# Designing a nanobody against an LprI-like protein

The target is a lysozyme inhibitor LprI-like N-terminal domain-containing protein from Sphingobium: MPVSAYAASCDAPRNGFDNVYCFAKVYMDLDRQLNENYVALMKLLNPAQKQVLRDGQRGWIAARDKQCYRSEGNSNAVNIDCALSTTRGRIQFLSDRLAECRGTGCNLSKLGRVGDS

The starting nanobody, numbered sequentially along its chain: QVQLQESGGGLVQPGGSLRLSCAASGTISSIPLMGWYRQAPGKERELVASITRGGSAGYAESVEGRFTISRDNVKNTLYLQMNSLKPEDTAMYYCRDILGTSWGQGTQVTVSS

Backbone model:
Amino acid sequence: MPVSAYAASCDAPRNGFDNVYCFAKVYMDLDRQLNENYVALMKLLNPAQKQVLRDGQRGWIAARDKQCYRSEGNSNAVNIDCALSTTRGRIQFLSDRLAECRGTGCNLSKLGRVGDS
Amino acid sequence: QVQLQESGGGLVQPGGSLRLSCAASGTISSIPLMGWYRQAPGKERELVASITRGGSAGYAESVEGRFTISRDNVKNTLYLQMNSLKPEDTAMYYCRDILGTSWGQGTQVTVSS
């Protein structure tokens, strides 16, 4: 019944590696969801719109890295909560655009946005 | 986005050693957290070793004492030295910026007699 000794203890991380392992496991699932939404949305767009979304996504990655790779306090640290939160927000952003495209029509005015909204 | 390419896998006997390499198309010295993952057939990918920009390394319990992660910022290369290999280490191995958005092709490690 214990979910497991198979993984680093994510219920009670014992050290820095356990924290990184647990983050990496959660992030890997979020990254998969992000990619699934991105690919699905891309399939509904014409070439010019695809470029807008692609540029927006690259901009979002850059903005997340700048926000979450903090040198202050721990010069080599990643702010794990920041990375998870911003990625969840982007998953939702893409999901909203996808739902619009599958519904009454794509909301192209937001397609190139870098921010959360 | 830095592109990463894995190499160095192969077939080895139990107890053998391999050194995996991860070549980068760009500068890795600015990447704060890199790691090696592995995926055995039918299993999820799992992080087995991590290293910070400053060189602080960490390992999954299953490989600690046998695997050593290192990075060479001059050569833009991440390494995984794998010693005392066991059949359970058989997997496709991937290097990654842990906050990255893509995966390389990986390099296959097969440990069998």
């Amino acid at each position: 019944m214990p979910v497991s000794a198979y993984a680093a203890s994510c219920d009670a991380p014992r050290n820095g590696f356990d924290n990184v392992y647990c983050f990496a496991k959660v992030y890997m699932d979020l990254d998969r969801q992000l990619n699934e939404n991105y690919v699905a949305l891309m399939k509904l767009l014409n070439p010019a719109q695809k470029q807008v979304l692609r540029d927006g996504q690259r901009g979002w990655i850059a903005a997340r890295d700048k926000q979450c790779y903090r040198s202050e306090g721990n010069s080599n640290a990643v702010n794990i909560d920041c990375a998870l939160s911003t990625t969840r927000g982007r998953i939702q952003f893409l999901s909203d655009r996808l739902a619009e495209c599958r519904g009454t029509g794509c909301n192209l005015s937001k397609l190139g946005r870098v921010g959360d909204s | 986005q830095v592109q990463l390419q894995e190499s160095g896998g192969g077939l080895v006997q139990p107890g053998g050693s391999l050194r995996l390499s991860c070549a980068a198309s760009g500068t890795i010295s600015s990447i704060p957290l890199m790691g090696w993952y592995r995926q055995a057939p039918g299993k999820e990918r799992e992080l087995v070793a991590s290293i910070t920009r400053g060189g602080s390394a960490g390992y999954a319990e299953s490989v600690e004492g046998r695997f050593t992660i290192s990075r060479d910022n001059v050569k833009n290369t991440l390494y995984l030295q794998m010693n005392s290999l066991k059949p359970e280490d058989t997997a496709m191995y991937y290097c990654r910026d842990i906050l990255g958005t893509s995966w390389g092709q990986g390099t296959q490690v097969t440990v069998s007699s």

All structures and binding effects here come from computed models of the complex, not from measurements.

## Step 1

What happens with P32→Y + G54→D + G58→A + G100→S? In the binder's CDR1, P32 rests against target Y69 and V78, while the three glycines only graze the target.

Prediction: The set greatly destabilizes the complex, and no reliable pose emerges. Every side chain grows, so crowding is plausible, but no single mutation can be blamed.

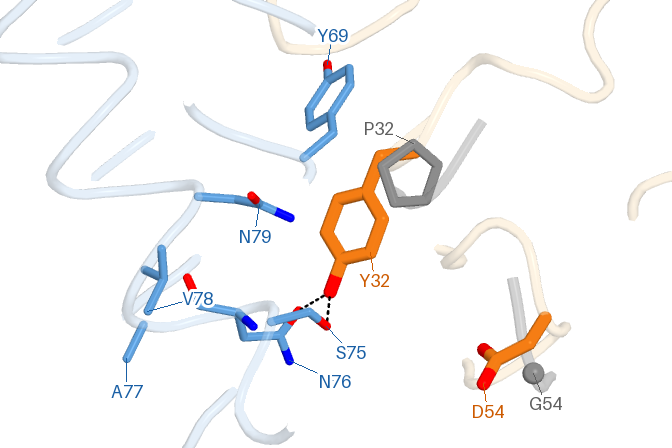
P32→Y + G54→D near target Y69, N76 and V78, with old side chains gray, new ones orange and target residues blue. Throughout, dashed lines are the polar contacts of just the one model drawn; some don't hold up in repeat predictions, and the text doesn't count them.

## Step 2

Does I98→V matter? This CDR3 isoleucine leans on target F23.

Prediction: Binding is about unchanged, and the start remains the running best. The pose shifts, V98 meets target A24, and binder L33 takes over F23, perhaps offsetting a few contacts lost elsewhere.

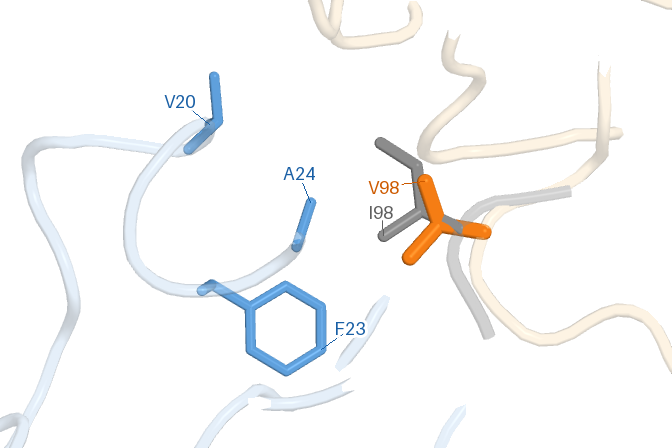
I98→V beside target V20, F23 and A24.

## Step 3

How does R53→N + G58→A + L99→K + G100→L fare? In CDR3, L99 nestles among target F23, Y27, Y69, V78 and A83, and its backbone hydrogen-bonds to Y27 and R64. The other three make only glancing contact.

Prediction: The variant binds far worse and cannot be placed with confidence. A charged lysine in that largely hydrophobic pocket is one likely cause.

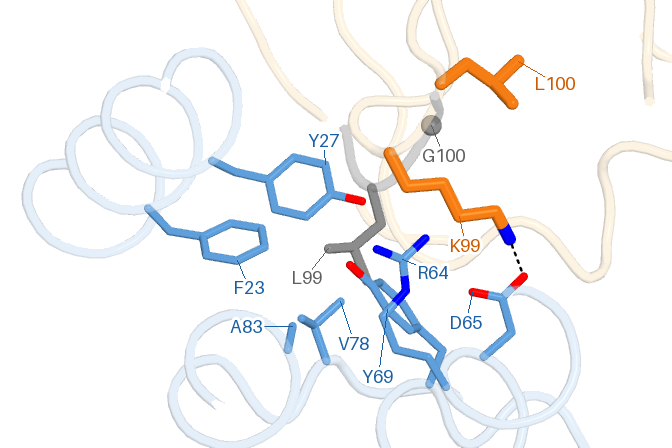
L99→K + G100→L near target F23, Y27 and Y69.

## Step 4

What about R53→H + G54→F + R96→K + L99→E? In CDR2, R53 and G54 brush target N76. In CDR3, R96 forms a salt bridge with target D31, and L99 fills the pocket.

Prediction: This is expected to hurt badly, leaving no credible pose. Burying glutamate is probably costly, although the other mutations may contribute.

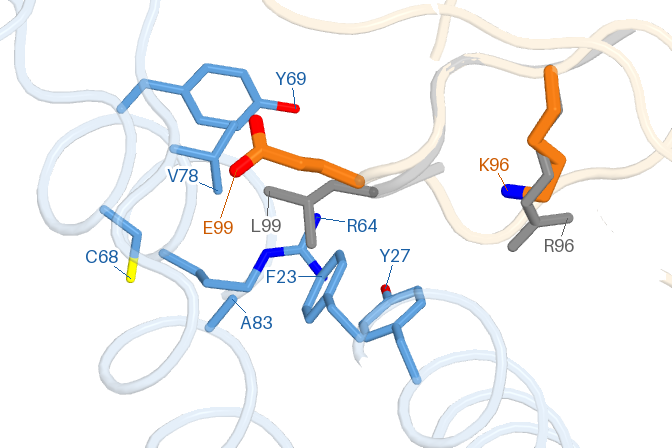
L99→E + R96→K, laid onto the earlier design's pose, near target F23, Y27 and Y69.

## Step 5

Is L33→Y + G58→N + L99→F + T101→I a better fit? CDR1's L33 touches target V20 and V78, and CDR3's T101 touches target I61. G58 skims target F17, and L99 occupies the pocket.

Prediction: The design is a weaker binder, with an uncertain pose. Two aromatic rings may be too bulky for spaces that held leucines.

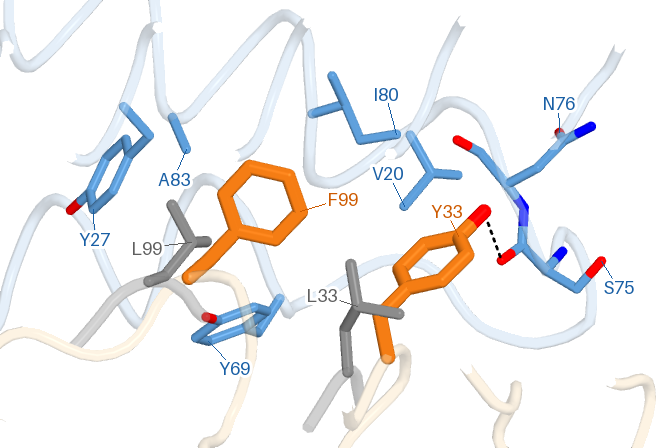
L99→F + L33→Y near target V20, Y27 and Y69.

## Step 6

What follows from S50→T + R53→Q + S56→I + I98→V? In CDR2, S50 grazes target F17 and V20, R53 grazes N76, and S56 has no steady partner. I98 lies against target F23.

Prediction: The combination boosts binding and becomes the running best. In a shifted pose, T50 meets target Y21, V98 meets A24, and Q53 touches S75 and N76, hydrogen-bonding to the N76 backbone. Binder E44 loses its salt bridge to target K25. Since I98→V alone was neutral, the CDR2 mutations probably contribute.

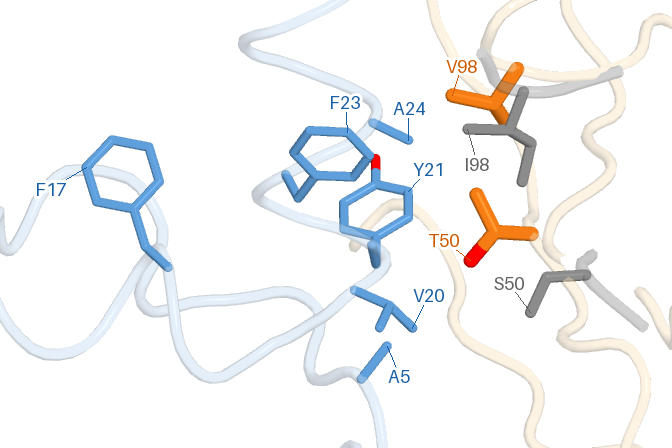
I98→V + S50→T beside target Y21, F23 and A24.

## Step 7

How about L33→F + I56→L + Y59→W + R96→Y? L33 now contacts target V20 and F23, and R96 still pairs with D31. In CDR2, I56 lacks a steady contact and Y59 brushes target Y6 and Y21.

Prediction: The complex is strongly destabilized, with no dependable pose. Removing the salt bridge and crowding position 33 are both possible causes.

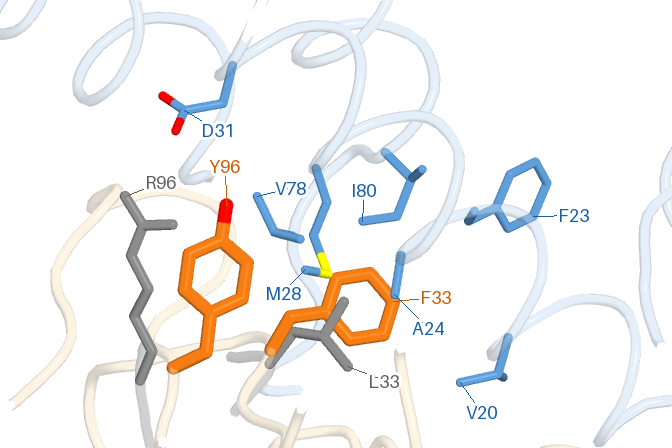
L33→F + R96→Y near target V20, F23 and D31.

## Step 8

What does T50→W do? The threonine sits against target Y21.

Prediction: This one mutation sharply diminishes binding, and the pose becomes unreliable. A site that accepts serine and threonine probably has no room for tryptophan.

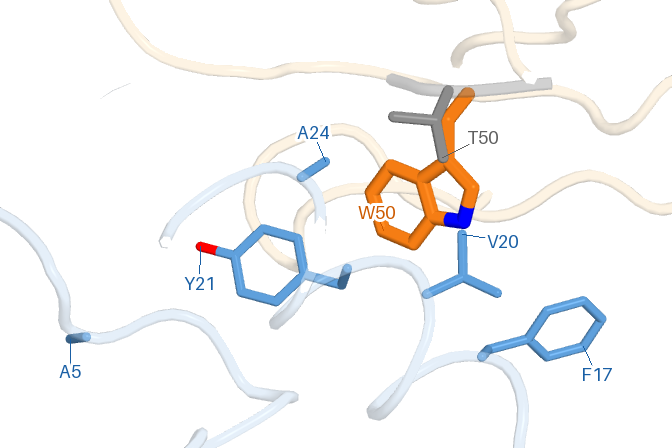
T50→W near target F17, V20 and Y21.

## Step 9

Would I56→G make a difference? This CDR2 isoleucine has no lasting contact with the target.

Prediction: The variant binds better and takes over as the running best. G56 only skims target F17, but binder T52 now packs against that ring. Glycine may let this version of the loop settle closer, though binder S30 loses a hydrogen bond to target N76.

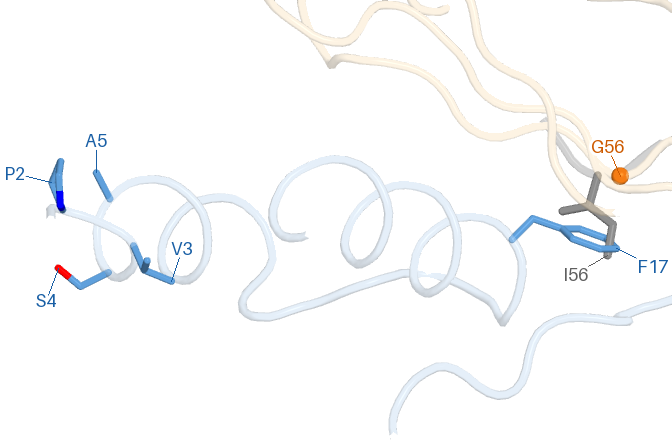
I56→G near target A5 and F17.

## Step 10

What comes of G58→R? The CDR2 glycine lightly touches target F17 and Y21.

Prediction: The mutation is expected to hurt, so G58 stays. Yet R58 contacts target A8, F17 and Y21, hydrogen-bonds to N15 and forms a salt bridge with D18. Binder L47 loses a backbone hydrogen bond to target Y21, but the contacts do not really explain the decline.

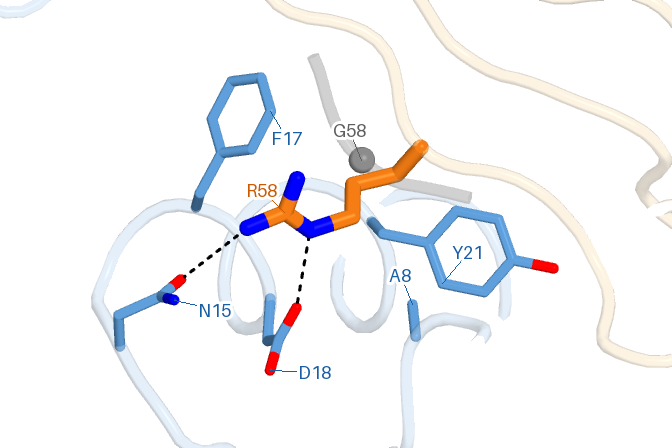
G58→R among target A8, N15, F17, D18 and Y21.

## Step 11

Where does P32→M + G58→M + Y59→V + D97→F lead? P32 touches target Y69 and A77, G58 and Y59 graze Y21, and CDR3's D97 hydrogen-bonds to Y69.

Prediction: The result is a much weaker binder. The pose shifts as M58 and V59 engage target Y6 and A8. Meanwhile M32 keeps only Y69, F97 finds no steady partner, and binder L99 stops packing on target R64. The new contacts may come at the expense of CDR3's fit.

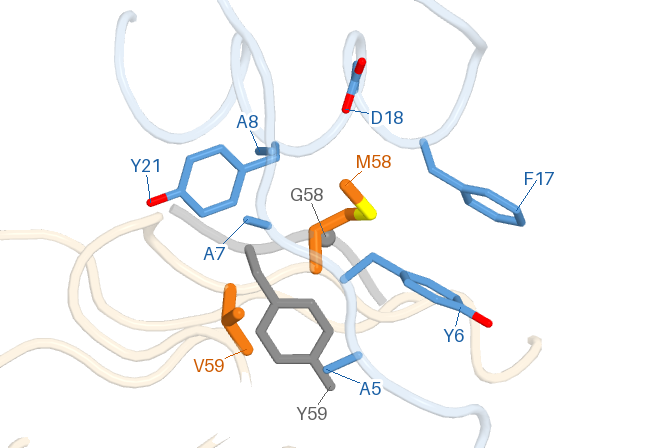
G58→M + Y59→V near target Y6, A8, F17 and Y21.

## Step 12

What does R96→Y do alone? The arginine's partner is target D31.

Prediction: It greatly destabilizes the complex. Y96 reaches target M28 but cannot form a salt bridge, and binder P32 and D97 both lose target Y69. The charge pair probably helps hold CDR3 in place, and its loss could account for step 7.

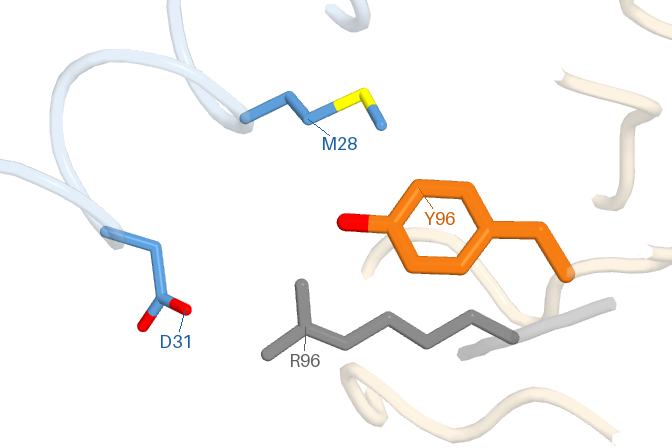
R96→Y beside target M28 and D31.

## Step 13

How does L33→I + G54→P + Y59→W + L99→A turn out? L33 touches target V20 and F23, G54 has no regular partner, and Y59 brushes Y21. L99 lies against target F23, Y27, R64 and Y69.

Prediction: Binding is greatly diminished. I33 adds target V78 and W59 reaches A7, but A99 retains only the backbone hydrogen bond to R64. The emptied pocket is the likeliest cause, though it is not tested alone.

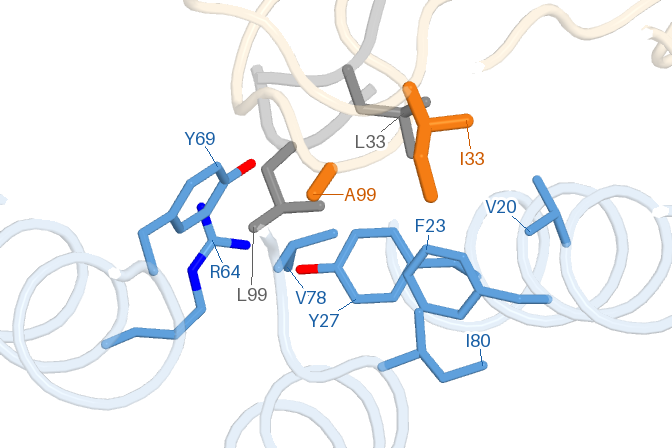
L99→A + L33→I near target F23, Y27, R64 and V78.

## Step 14

And S29→D + G56→S + V98→I + L99→P? CDR1's S29 has no steady contact, G56 skims target F17, V98 touches A24, and L99 sits in the pocket with its backbone bonded to R64.

Prediction: This design binds far worse and lacks a trustworthy pose. Proline restricts the backbone and has no amide hydrogen to donate, so it may distort CDR3.

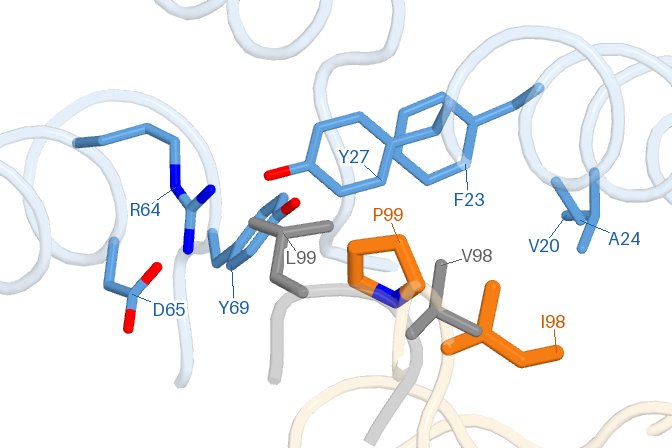
L99→P + V98→I near target F23, A24, Y27 and R64.

## Step 15

What is the effect of T52→Y + G56→I + A57→V + L99→M? In CDR2, T52 rests on target F17, which G56 and A57 only graze. L99 contacts target F23, Y27, R64 and Y69.

Prediction: This is a stronger binder and the new running best. Y52 covers target V20 and V78 and hydrogen-bonds to the V78 backbone. I56 now packs on F17, while V57 still only brushes it. M99 keeps leucine's contacts and adds target V78 and A83, though binder D97 loses its bond to Y69. Fuller hydrophobic packing probably helps, but the credit cannot be divided.

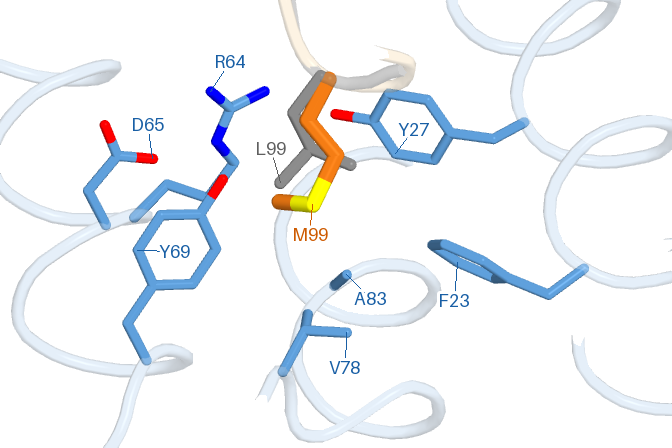
L99→M among target F23, Y27, R64, Y69, V78 and A83.

## Step 16

How does G100→Y play out? This CDR3 glycine makes slight contact with target D31.

Prediction: The variant binds worse and is set aside. Y100 finds no steady partner, while binder T101 loses target I61 and binder Q53 loses its hold on S75 and N76. The loop may need glycine's flexibility here.

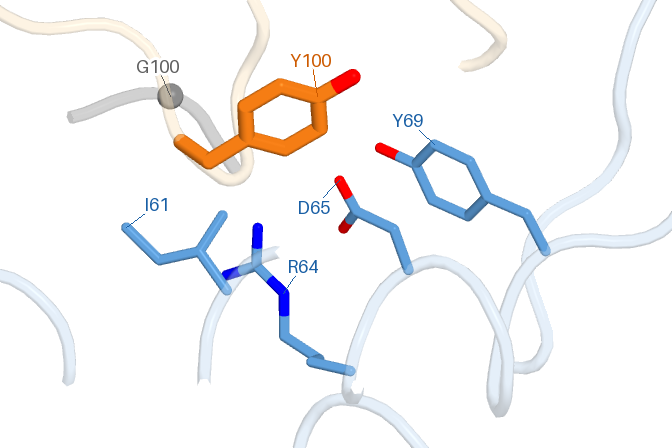
G100→Y near target I61, R64 and D65.

## Step 17

Does S30→A change anything? The backbone of this CDR1 serine hydrogen-bonds to target N76.

Prediction: Binding is essentially the same, and S30 stays. Alanine preserves the backbone bond, which suggests the hydroxyl is dispensable.

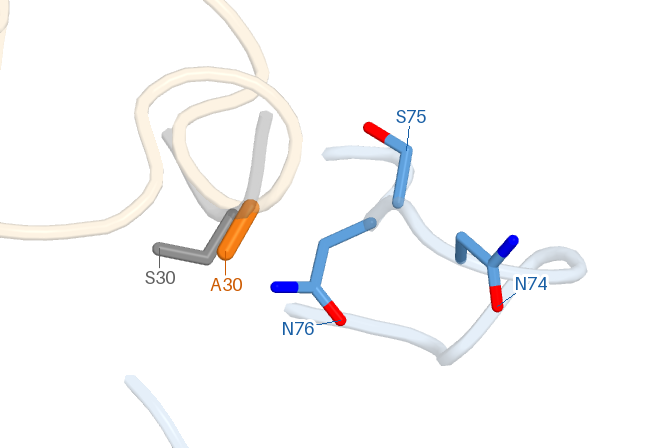
S30→A beside target S75 and N76.

## Step 18

What happens with P32→V? The proline lies against target Y69 and N76.

Prediction: It neither helps nor hurts appreciably, so P32 stays. V32 adds target A77 and V78, perhaps balanced by binder S30 and Q53 losing contacts with N76.

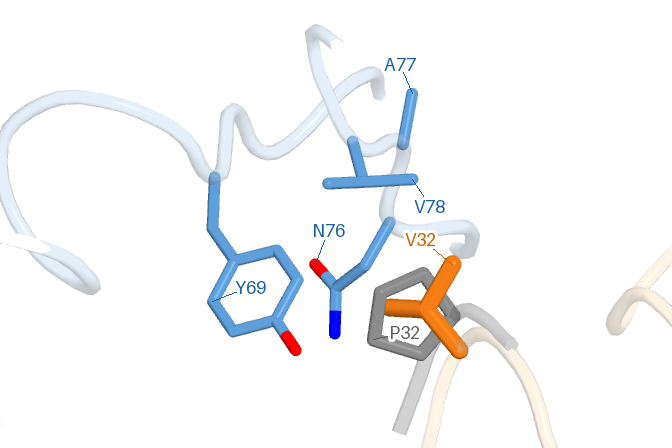
P32→V beside target Y69, N76, A77 and V78.

## What this target wants

The best design comes from step 15 and carries S50→T + T52→Y + R53→Q + S56→I + A57→V + I98→V + L99→M. It has a confidently modelled interface and is predicted to bind far better than the start.

Its sequence is: QVQLQESGGGLVQPGGSLRLSCAASGTISSIPLMGWYRQAPGKERELVATIYQGGIVGYAESVEGRFTISRDNVKNTLYLQMNSLKPEDTAMYYCRDVMGTSWGQGTQVTVSS

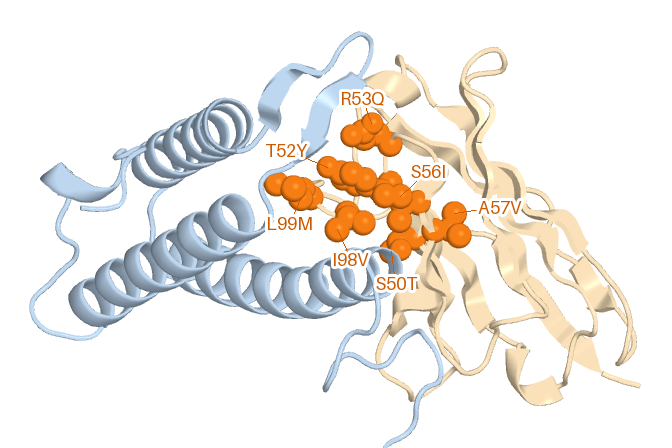
The whole final complex, with the target pale blue, the binder pale orange and side chains that differ from the start as orange spheres.

In CDR3, the predictions favor arginine at 96 opposite target D31, and a flexible hydrophobic residue, methionine or leucine, at 99 in the pocket formed by target F23, Y27, R64 and Y69. Charged, aromatic, alanine and proline replacements at 99 appear only in poorer designs, though always alongside other mutations.

In CDR2, they favor a small residue at 50 against target Y21, together with Y52 on target V20 and V78, Q53 bonding to S75, and I56 on F17. Position 56 depends on its neighbors, since glycine does better while T52 is present. In CDR1, proline or valine suits 32, and L33 covers target V20 and F23. Framework residues Y37 and L47 support the interface along the target's Y21 to M28 helix.

The predictions argue against tryptophan at 50, tyrosine at 96, and giving up the glycines at 58 and 100 for large side chains, even when that adds contacts.